The target was a DUF4087 domain-containing protein from Pseudomonadota, and the sequence used may represent a single domain of it.

Target sequence: MTLSLTRRHAKRARATATASPSRRSGSHLLAALALAFGVQHAHAAEIRCGWLENPTPANWWLTDRTGSWTLSTMGGPEADGMDLIPDMSGKQYVETNGPHGYGCACLTVITDKQERRIVKVLKAKQLPLSRCQRDKRLKEPE

Starting minibinder, 94 residues: EELLFKYGEAVRIPVEIFRESKDPDDRESALELLAHTLLDMVEKNPDIDVKEMEELLELLEELIEKVSDDPEKRKDVEDELSFDIKEIKEILSQ

The predicted pose of the binder on its target:
Amino acid sequence: MTLSLTRRHAKRARATATASPSRRSGSHLLAALALAFGVQHAHAAEIRCGWLENPTPANWWLTDRTGSWTLSTMGGPEADGMDLIPDMSGKQYVETNGPHGYGCACLTVITDKQERRIVKVLKAKQLPLSRCQRDKRLKEPE
Amino acid sequence: EELLFKYGEAVRIPVEIFRESKDPDDRESALELLAHTLLDMVEKNPDIDVKEMEELLELLEELIEKVSDDPEKRKDVEDELSFDIKEIKEILSQ
């Protein structure tokens, strides 16, 4: 009912109407957000940088300064967007098991902090190994 | 502002995440990604607009000062990113 939206305008719920065409997220979707998409924490994008490890097929995790974040396990859940991780083979990748191993990366992700999982990869950027090697808070995988 | 849109998501997203995040580790990682992105851009594009890159570099330096309330953390982040910043400035001066 289009008139119901007008009625909510009349209730002056924070009526910041003109101030934020770029910030309309605060004005009208709070009720709908709470109803349909109340998982705001799971949808907030983050950047995590560290050792991106794939030592065996289908097993992927990212170890950053705060610890390990699981992307995929064989037989278990797999993060959306794994195809966005580039082919990291080459001089900036350490092969520990045939073509599998680890490299340094920054991933733009959606996490589930309770499970310490990356549920979605939005972007991936490989970094030189030296970037992670210089970081004293990271331990290079074996 | 307008530079963030000009250089696309690779520059805009790290800045947006830094500004929205309450997690200091996430804020630091956003700056790492931004610094490396700028370095990559200047290395790969010799015709890049130097003034615009200097403005983005000033933004990066400004955000580093805001990364944490802890002055030791700010210094650690500044020291870690100084390598990238110095290399960017060196390339731009050529």

The site comprised target strands bearing Ile47, Cys49, Cys106 and Lys125, loops bearing Arg65, Asp135 and Arg137, and a helix bearing Arg131 and Arg134. The binder faced it with helices 2, 3 and 5. All complexes were modelled, and binding outcomes were predicted from them rather than measured. Each variant was compared with the reference, meaning the best design so far.

## Variant 1: E9D

E9D shortened Glu9 in binder helix 2, which lay against target Lys123 and formed a salt bridge with it. Due to this edit, the predicted interaction was undermined. Asp9 hardly reached the lysine, although that alone may not explain the decline. The starting design remained the reference.

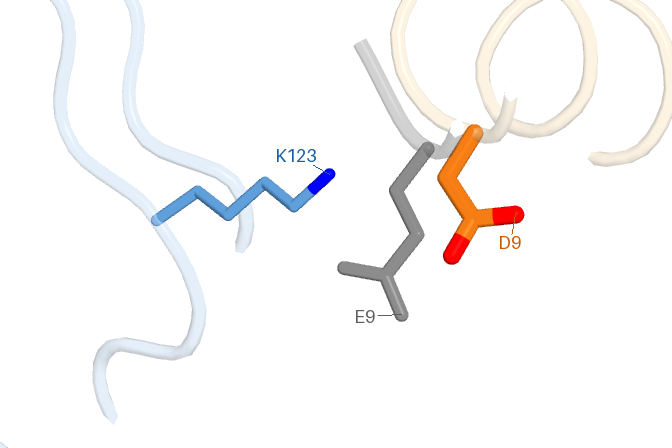
E9D beside target Lys123, with the old side chain gray, the new one orange and the target residue blue. Only one of the repeated predictions is pictured each time, with dashes for its possible hydrogen bonds; only those that persist from model to model count as bonds in the text.

## Variant 2: I17T

I17T replaced Ile17 in binder helix 2, which rested on target Ala45, Glu46 and Ile47. Following this edit, the binder was predicted to bind about as strongly as before. Thr17 kept the Ile47 contact, perhaps because threonine shares isoleucine's branched shape. The edit was not kept.

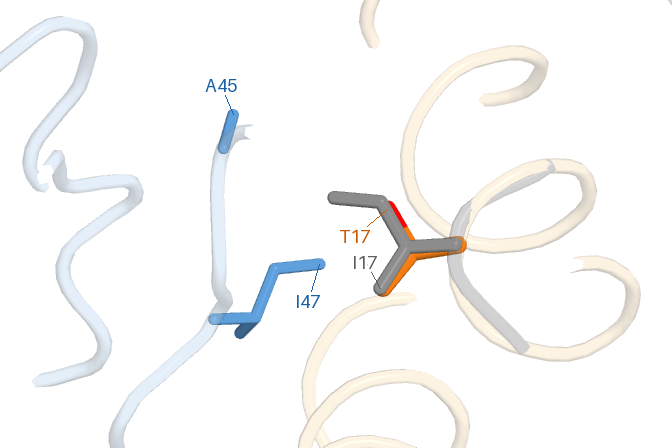
I17T near target Ala45 and Ile47, with the old binder laid onto the new pose.

## Variant 3: L33Q

L33Q changed Leu33 in binder helix 3, which nestled against target Ile47, Cys106 and Lys125. Swapped into the reference, it severely impaired predicted binding and was dropped. The binder could no longer be placed reliably. A polar amide probably suited this largely nonpolar patch poorly, since burying it sacrifices hydrogen bonds to water.

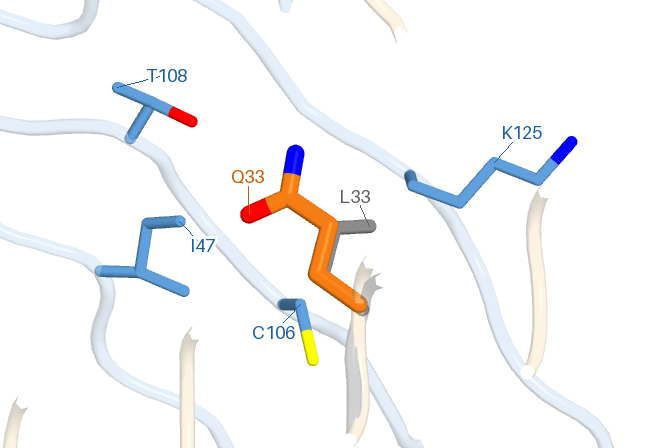
L33Q laid onto the earlier pose, with target Ile47, Cys106, Thr108 and Lys125.

## Variant 4: S29D

S29D altered Ser29 in binder helix 3, which touched target Ile47 and Cys49 and hydrogen-bonded to Arg65. Due to this edit, the modelled interaction was weakened, so serine stayed. Asp29 formed a salt bridge with Arg65, but binder Asp25, Glu28 and Leu33 lost packing against target Thr66, Arg65 and Cys106, respectively. The larger side chain may have cost its neighbours more than the charge pairing returned.

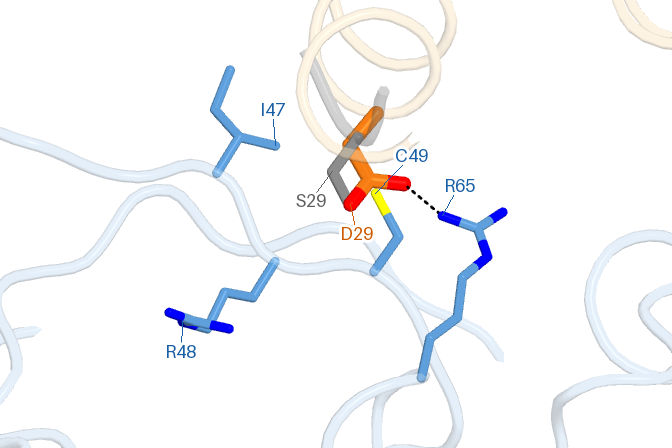
S29D with target Ile47, Arg48, Cys49 and Arg65.

## Variant 5: I17E

I17E put an acid in place of binder Ile17, which lay over target Ala45, Glu46 and Ile47. Following this edit, the binder was expected to bind far more weakly, and isoleucine was retained. No dependable pose emerged. Since threonine had been tolerated, the likely trouble was a longer, negative side chain beside nonpolar Ile47 and acidic Glu46.

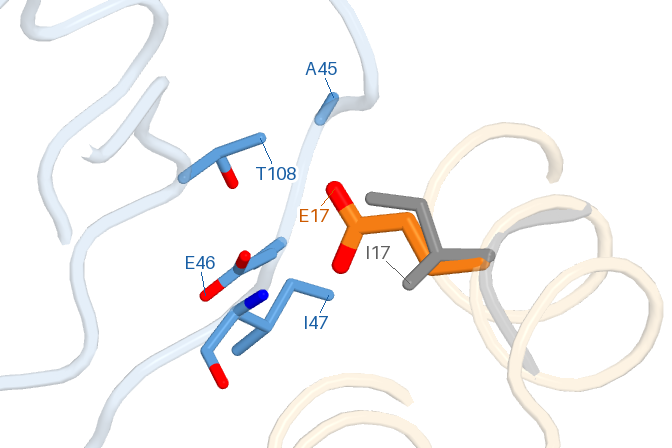
I17E laid onto the earlier pose, with target Ala45, Glu46, Ile47 and Thr108.

## Variant 6: E32I

E32I replaced Glu32 in binder helix 3, which touched target Cys49 and paired with Arg65, but also sat near negatively charged Asp135. Swapped into the reference, the edit boosted predicted binding and was carried forward. Ile32 packed against target Cys49, Cys106 and Arg131, while binder Asp84 gained a salt bridge to target Arg134. Added nonpolar contact and reduced repulsion plausibly outweighed the lost bridge to Arg65.

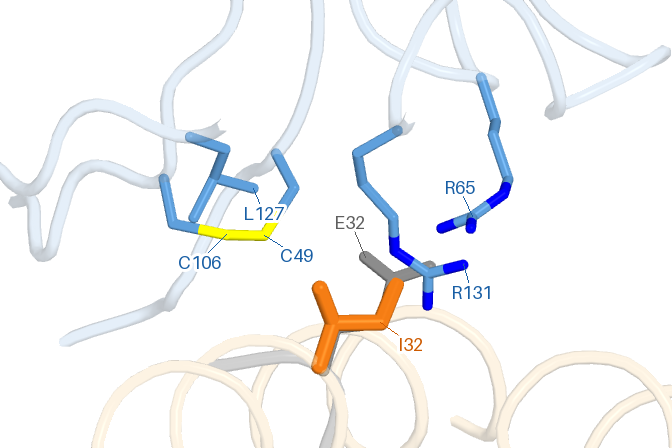
E32I among target Cys49, Arg65, Cys106, Leu127 and Arg131, with the old binder laid onto the new pose.

## Variant 7: S29L

S29L enlarged binder Ser29, which rested on target Ile47 in the new reference. Due to this edit, the computed interaction was greatly undermined, and the reference stood. The complex had no trustworthy arrangement to inspect. Together with the aspartate result, this suggested that space at position 29 was tight.

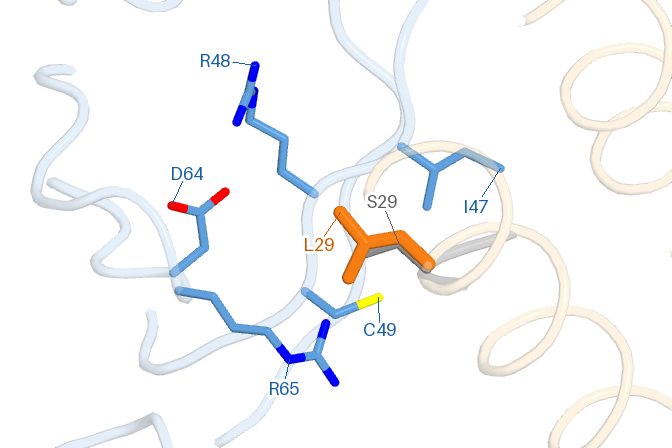
S29L laid onto the earlier pose, with target Ile47, Arg48, Cys49, Asp64 and Arg65.

## Variant 8: E28Q

E28Q neutralized Glu28 in binder helix 3, which lay along target Arg65 and formed salt bridges with it and Arg137. Following this edit, the binder was predicted to bind more weakly, so glutamate stayed. Gln28 only grazed Arg65, and binder Asp26 lost its hydrogen bond to the backbone of target Ile47. Glutamine is nearly the same size as glutamate, which pointed to charge as the useful property.

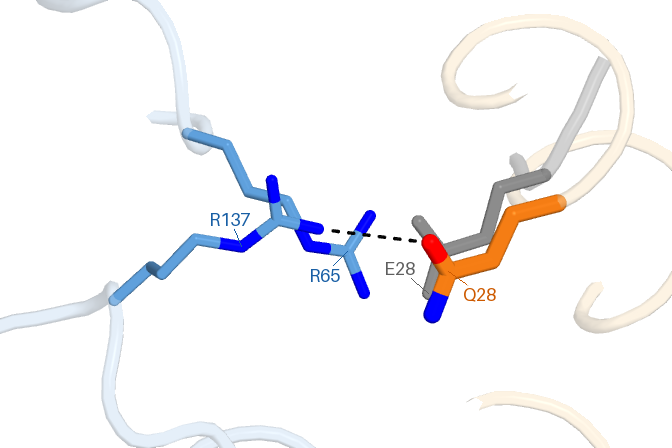
E28Q with target Arg65 and Arg137.

## Variant 9: E80N

E80N changed Glu80 in binder helix 5, which formed salt bridges with target Arg131 and Arg137 but lay close to Asp135. Introduced into the reference, it improved predicted binding and was kept alongside E32I. Asn80 hydrogen-bonded to both Arg131 and Asp135, while binder Asp25 took up a salt bridge with Arg137. An amide can both donate and accept hydrogen bonds, which probably turned a repelling neighbour into a partner.

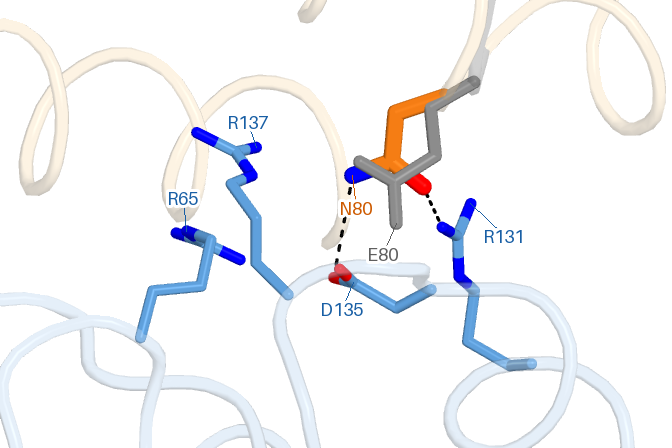
E80N among target Arg65, Arg131, Asp135 and Arg137, with the old binder laid onto the new pose.

## Variant 10: L81W

L81W added bulk at Leu81 in binder helix 5, which only brushed target Arg131. Due to this edit, the predicted interaction was sharply weakened, and leucine was retained. Trp81 made similarly little contact, while binder Asn80 lost its side-chain hydrogen bonds to target Arg131 and Asp135. The large ring may have disturbed how helix 5 sat.

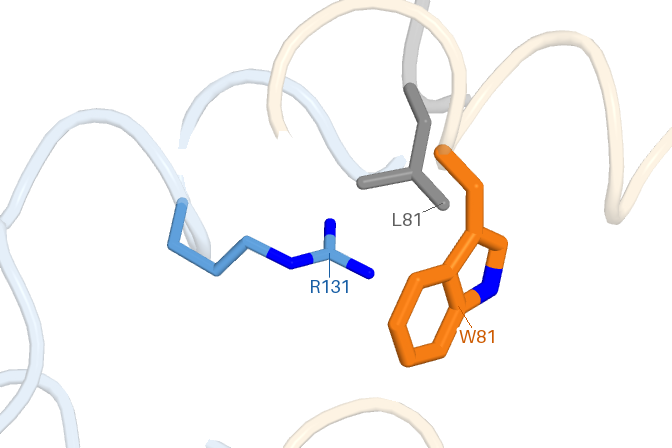
L81W with target Arg131.

## Variant 11: H36L

H36L replaced His36 in binder helix 3, which leaned on target Leu127, Pro128 and Arg131. Following this edit, modelled binding was much weaker, so histidine stayed. Of those contacts, Leu36 kept only Leu127, and binder Asp25 lost its bridge to target Arg137. The flat, polar ring apparently fitted this surface better than a branched hydrocarbon.

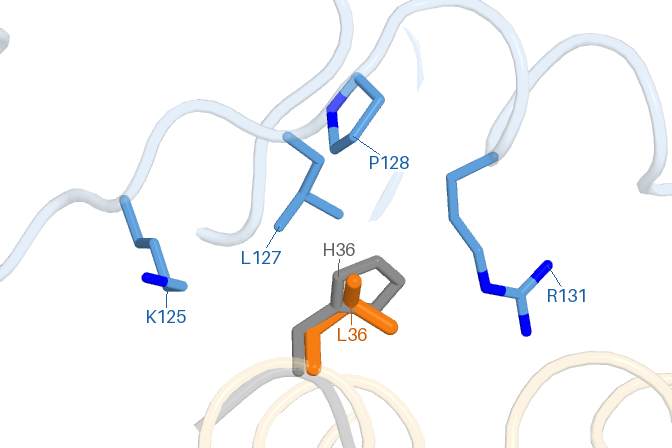
H36L with target Lys125, Leu127, Pro128 and Arg131.

## Variant 12: D26K

D26K reversed the charge of Asp26 in binder helix 3, by then in only faint contact with target Glu46 and Ile47. Swapped into the reference, it left predicted binding about the same and was not kept. Lys26 sat near the like charge of target Lys113, and binder Ser29 lost contacts with target Cys49 and Arg65. Any relief from removing an acid near Glu46 may have been cancelled by these costs.

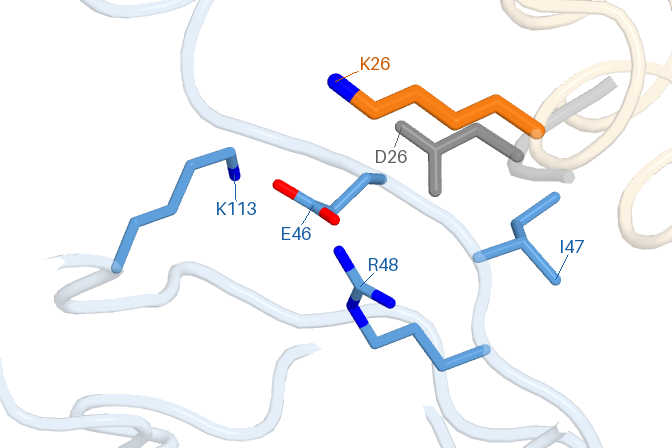
D26K with target Glu46, Ile47, Arg48 and Lys113.

## Variant 13: E9Y

E9Y placed an aromatic ring at binder Glu9, which scarcely reached target Lys123 in this reference. With this edit, the computed interaction was essentially undisturbed, and the reference stood. Tyr9 found no lasting partner, although binder Ile32 regained contact with target Cys106. Unlike in the starting design, Glu9 probably had little contact left to lose.

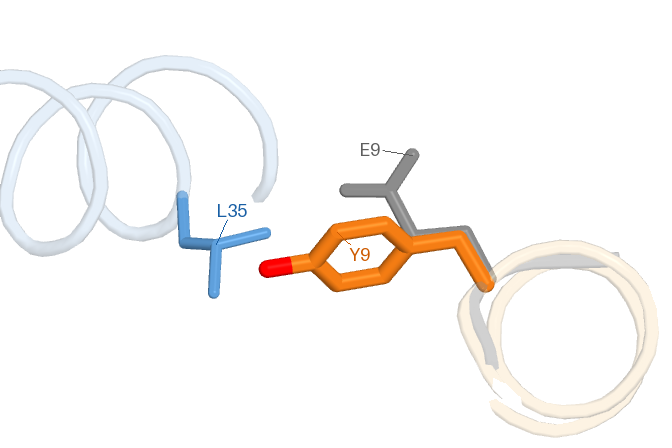
E9Y with target Leu35, the old binder laid onto the new pose.

## Variant 14: E20P

E20P changed Glu20 in binder helix 2, which had no consistent target contact. Following this edit, the binder was expected to bind about as well as before. Pro20 likewise did not engage the target. Proline often disrupts helices, but this position seemed to tolerate it. The edit was not adopted.

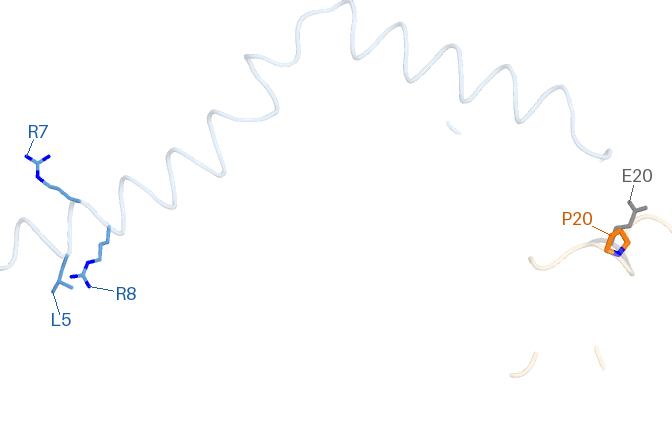
E20P with target Leu5, Arg7 and Arg8.

## Variant 15: D26V

D26V put a small nonpolar side chain at binder Asp26, which only skimmed target Glu46 and Ile47. Swapped into the reference, it greatly boosted predicted binding and was carried forward. The pose shifted: binder Val26 and Ile17 packed against Glu46, and binder Asp23 paired with target Arg48, though it also approached acidic Glu46. Binder Asp25 and Glu28 gave up their bridges to target Arg137. Because lysine had not helped, the gain probably reflected valine's fit and the new seating, beyond simply removing an acid.

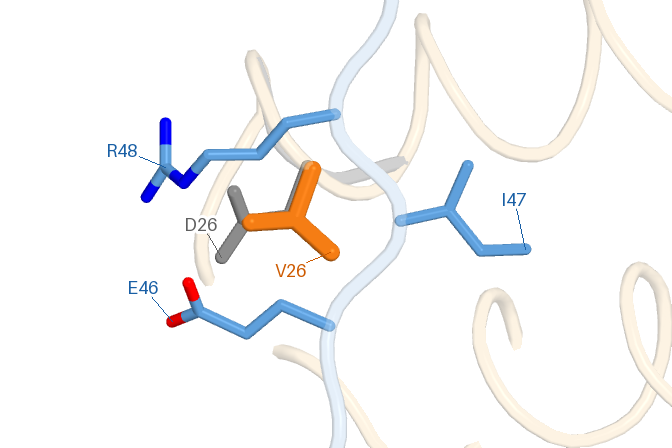
D26V near target Glu46, Ile47 and Arg48, with the old binder laid onto the new pose.

## Variant 16: R19Y

R19Y replaced Arg19 in binder helix 2, which lacked a stable partner on the target. The edit left the modelled interaction largely undisturbed and was not kept. Tyr19 found no partner either, suggesting that this position lay outside the interface.

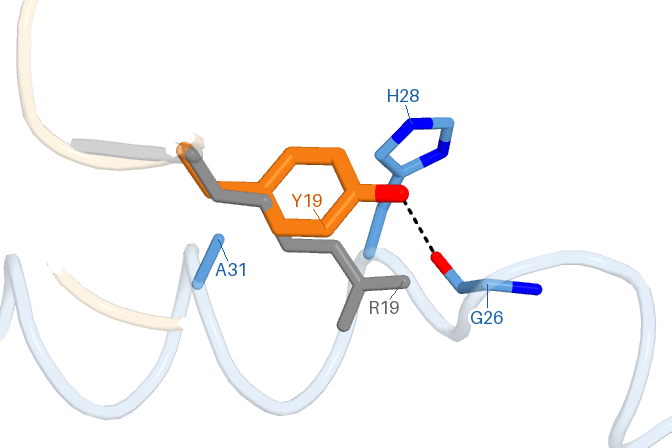
R19Y with target Gly26, His28 and Ala31, the old binder laid onto the new pose.

## Variant 17: E20I

E20I substituted binder Glu20, which still made no persistent target contact. Following this edit, predicted binding was about as strong as before, and glutamate stayed. Ile20 remained unengaged, as proline had. A hydrophobic side chain presumably offered little without a surface to cover.

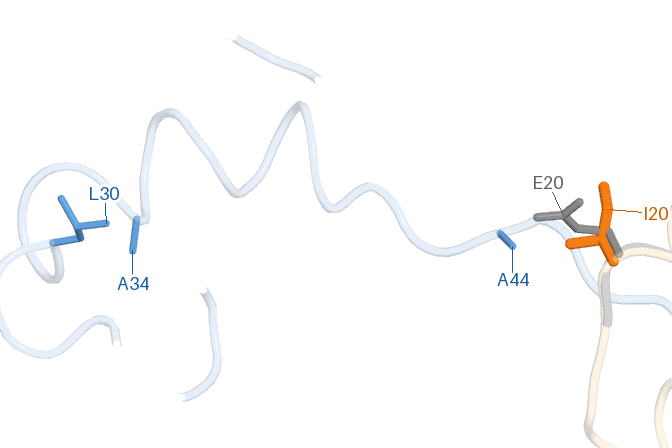
E20I with target Leu30, Ala34 and Ala44.

## Variant 18: S29M

S29M lengthened binder Ser29, now tucked against target Ile47, Arg48 and Cys49 and hydrogen-bonded to the Cys49 backbone. Placed in the reference, it severely impaired computed binding and was dropped. Met29 touched target Ile47, Cys49 and Arg65, but the hydrogen bond vanished and the binder moved, separating its Ile13 from target Lys123 and its Asp23 from target Arg48. Even a flexible side chain seemed too large here.

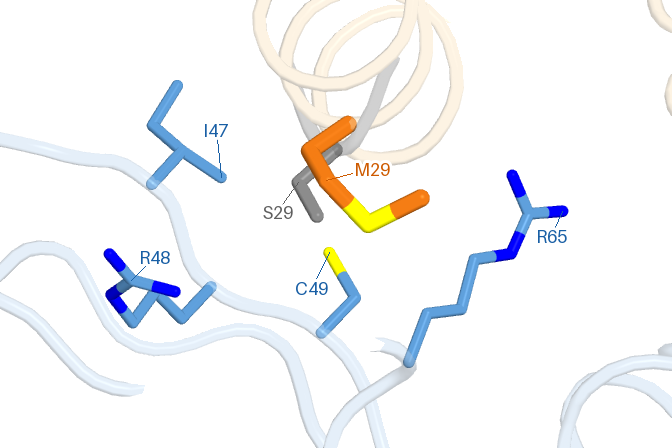
S29M with target Ile47, Arg48, Cys49 and Arg65.

## Variant 19: E16M

E16M removed the charge of Glu16 in binder helix 2, which had no regular contact with the target. With this edit, the predicted interaction was essentially unchanged, and the reference stood. Met16 also made no lasting contact, which probably explained the indifference.

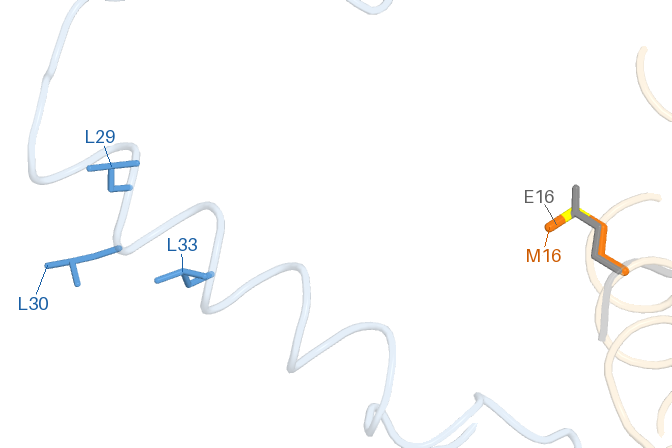
E16M with target Leu29, Leu30 and Leu33.

## The best design and what the predictions favored

The best design combined D26V+E32I+E80N. Its interface was modelled with confidence, and it was predicted to bind far better than the start.

Final sequence: EELLFKYGEAVRIPVEIFRESKDPDVRESALILLAHTLLDMVEKNPDIDVKEMEELLELLEELIEKVSDDPEKRKDVEDNLSFDIKEIKEILSQ

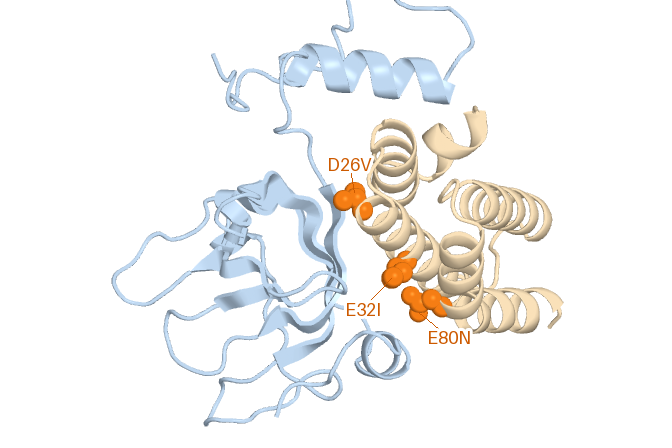
The final complex, with the target pale blue, the binder pale orange and the side chains changed by D26V+E32I+E80N as orange spheres.

The predictions favored a closely fitted, mostly nonpolar centre on binder helix 3: Val26 against target Glu46, Ile32 against Cys49 and Arg131, and Leu33 against Ile47, Cys106 and Lys125. On the same helix, they preferred a small serine at position 29 and the histidine ring at 36. Binder helix 2 helped cover target Ile47, with either isoleucine or threonine serving at position 17.

Around that centre, they favored polar side chains matched to their immediate neighbours. Binder Glu28 paired with target Arg65, and binder Asp84, never itself edited, paired with target Arg131 and Arg134. Beside target Asp135, neutral asparagine at binder position 80 fared better than an acid.

They argued against enlarging binder position 29 or placing tryptophan at 81, glutamine at 28 or 33, glutamate at 17, leucine at 36 or aspartate at 9. Edits at binder positions 16, 19 and 20, which lacked steady target contact, brought no predicted gain.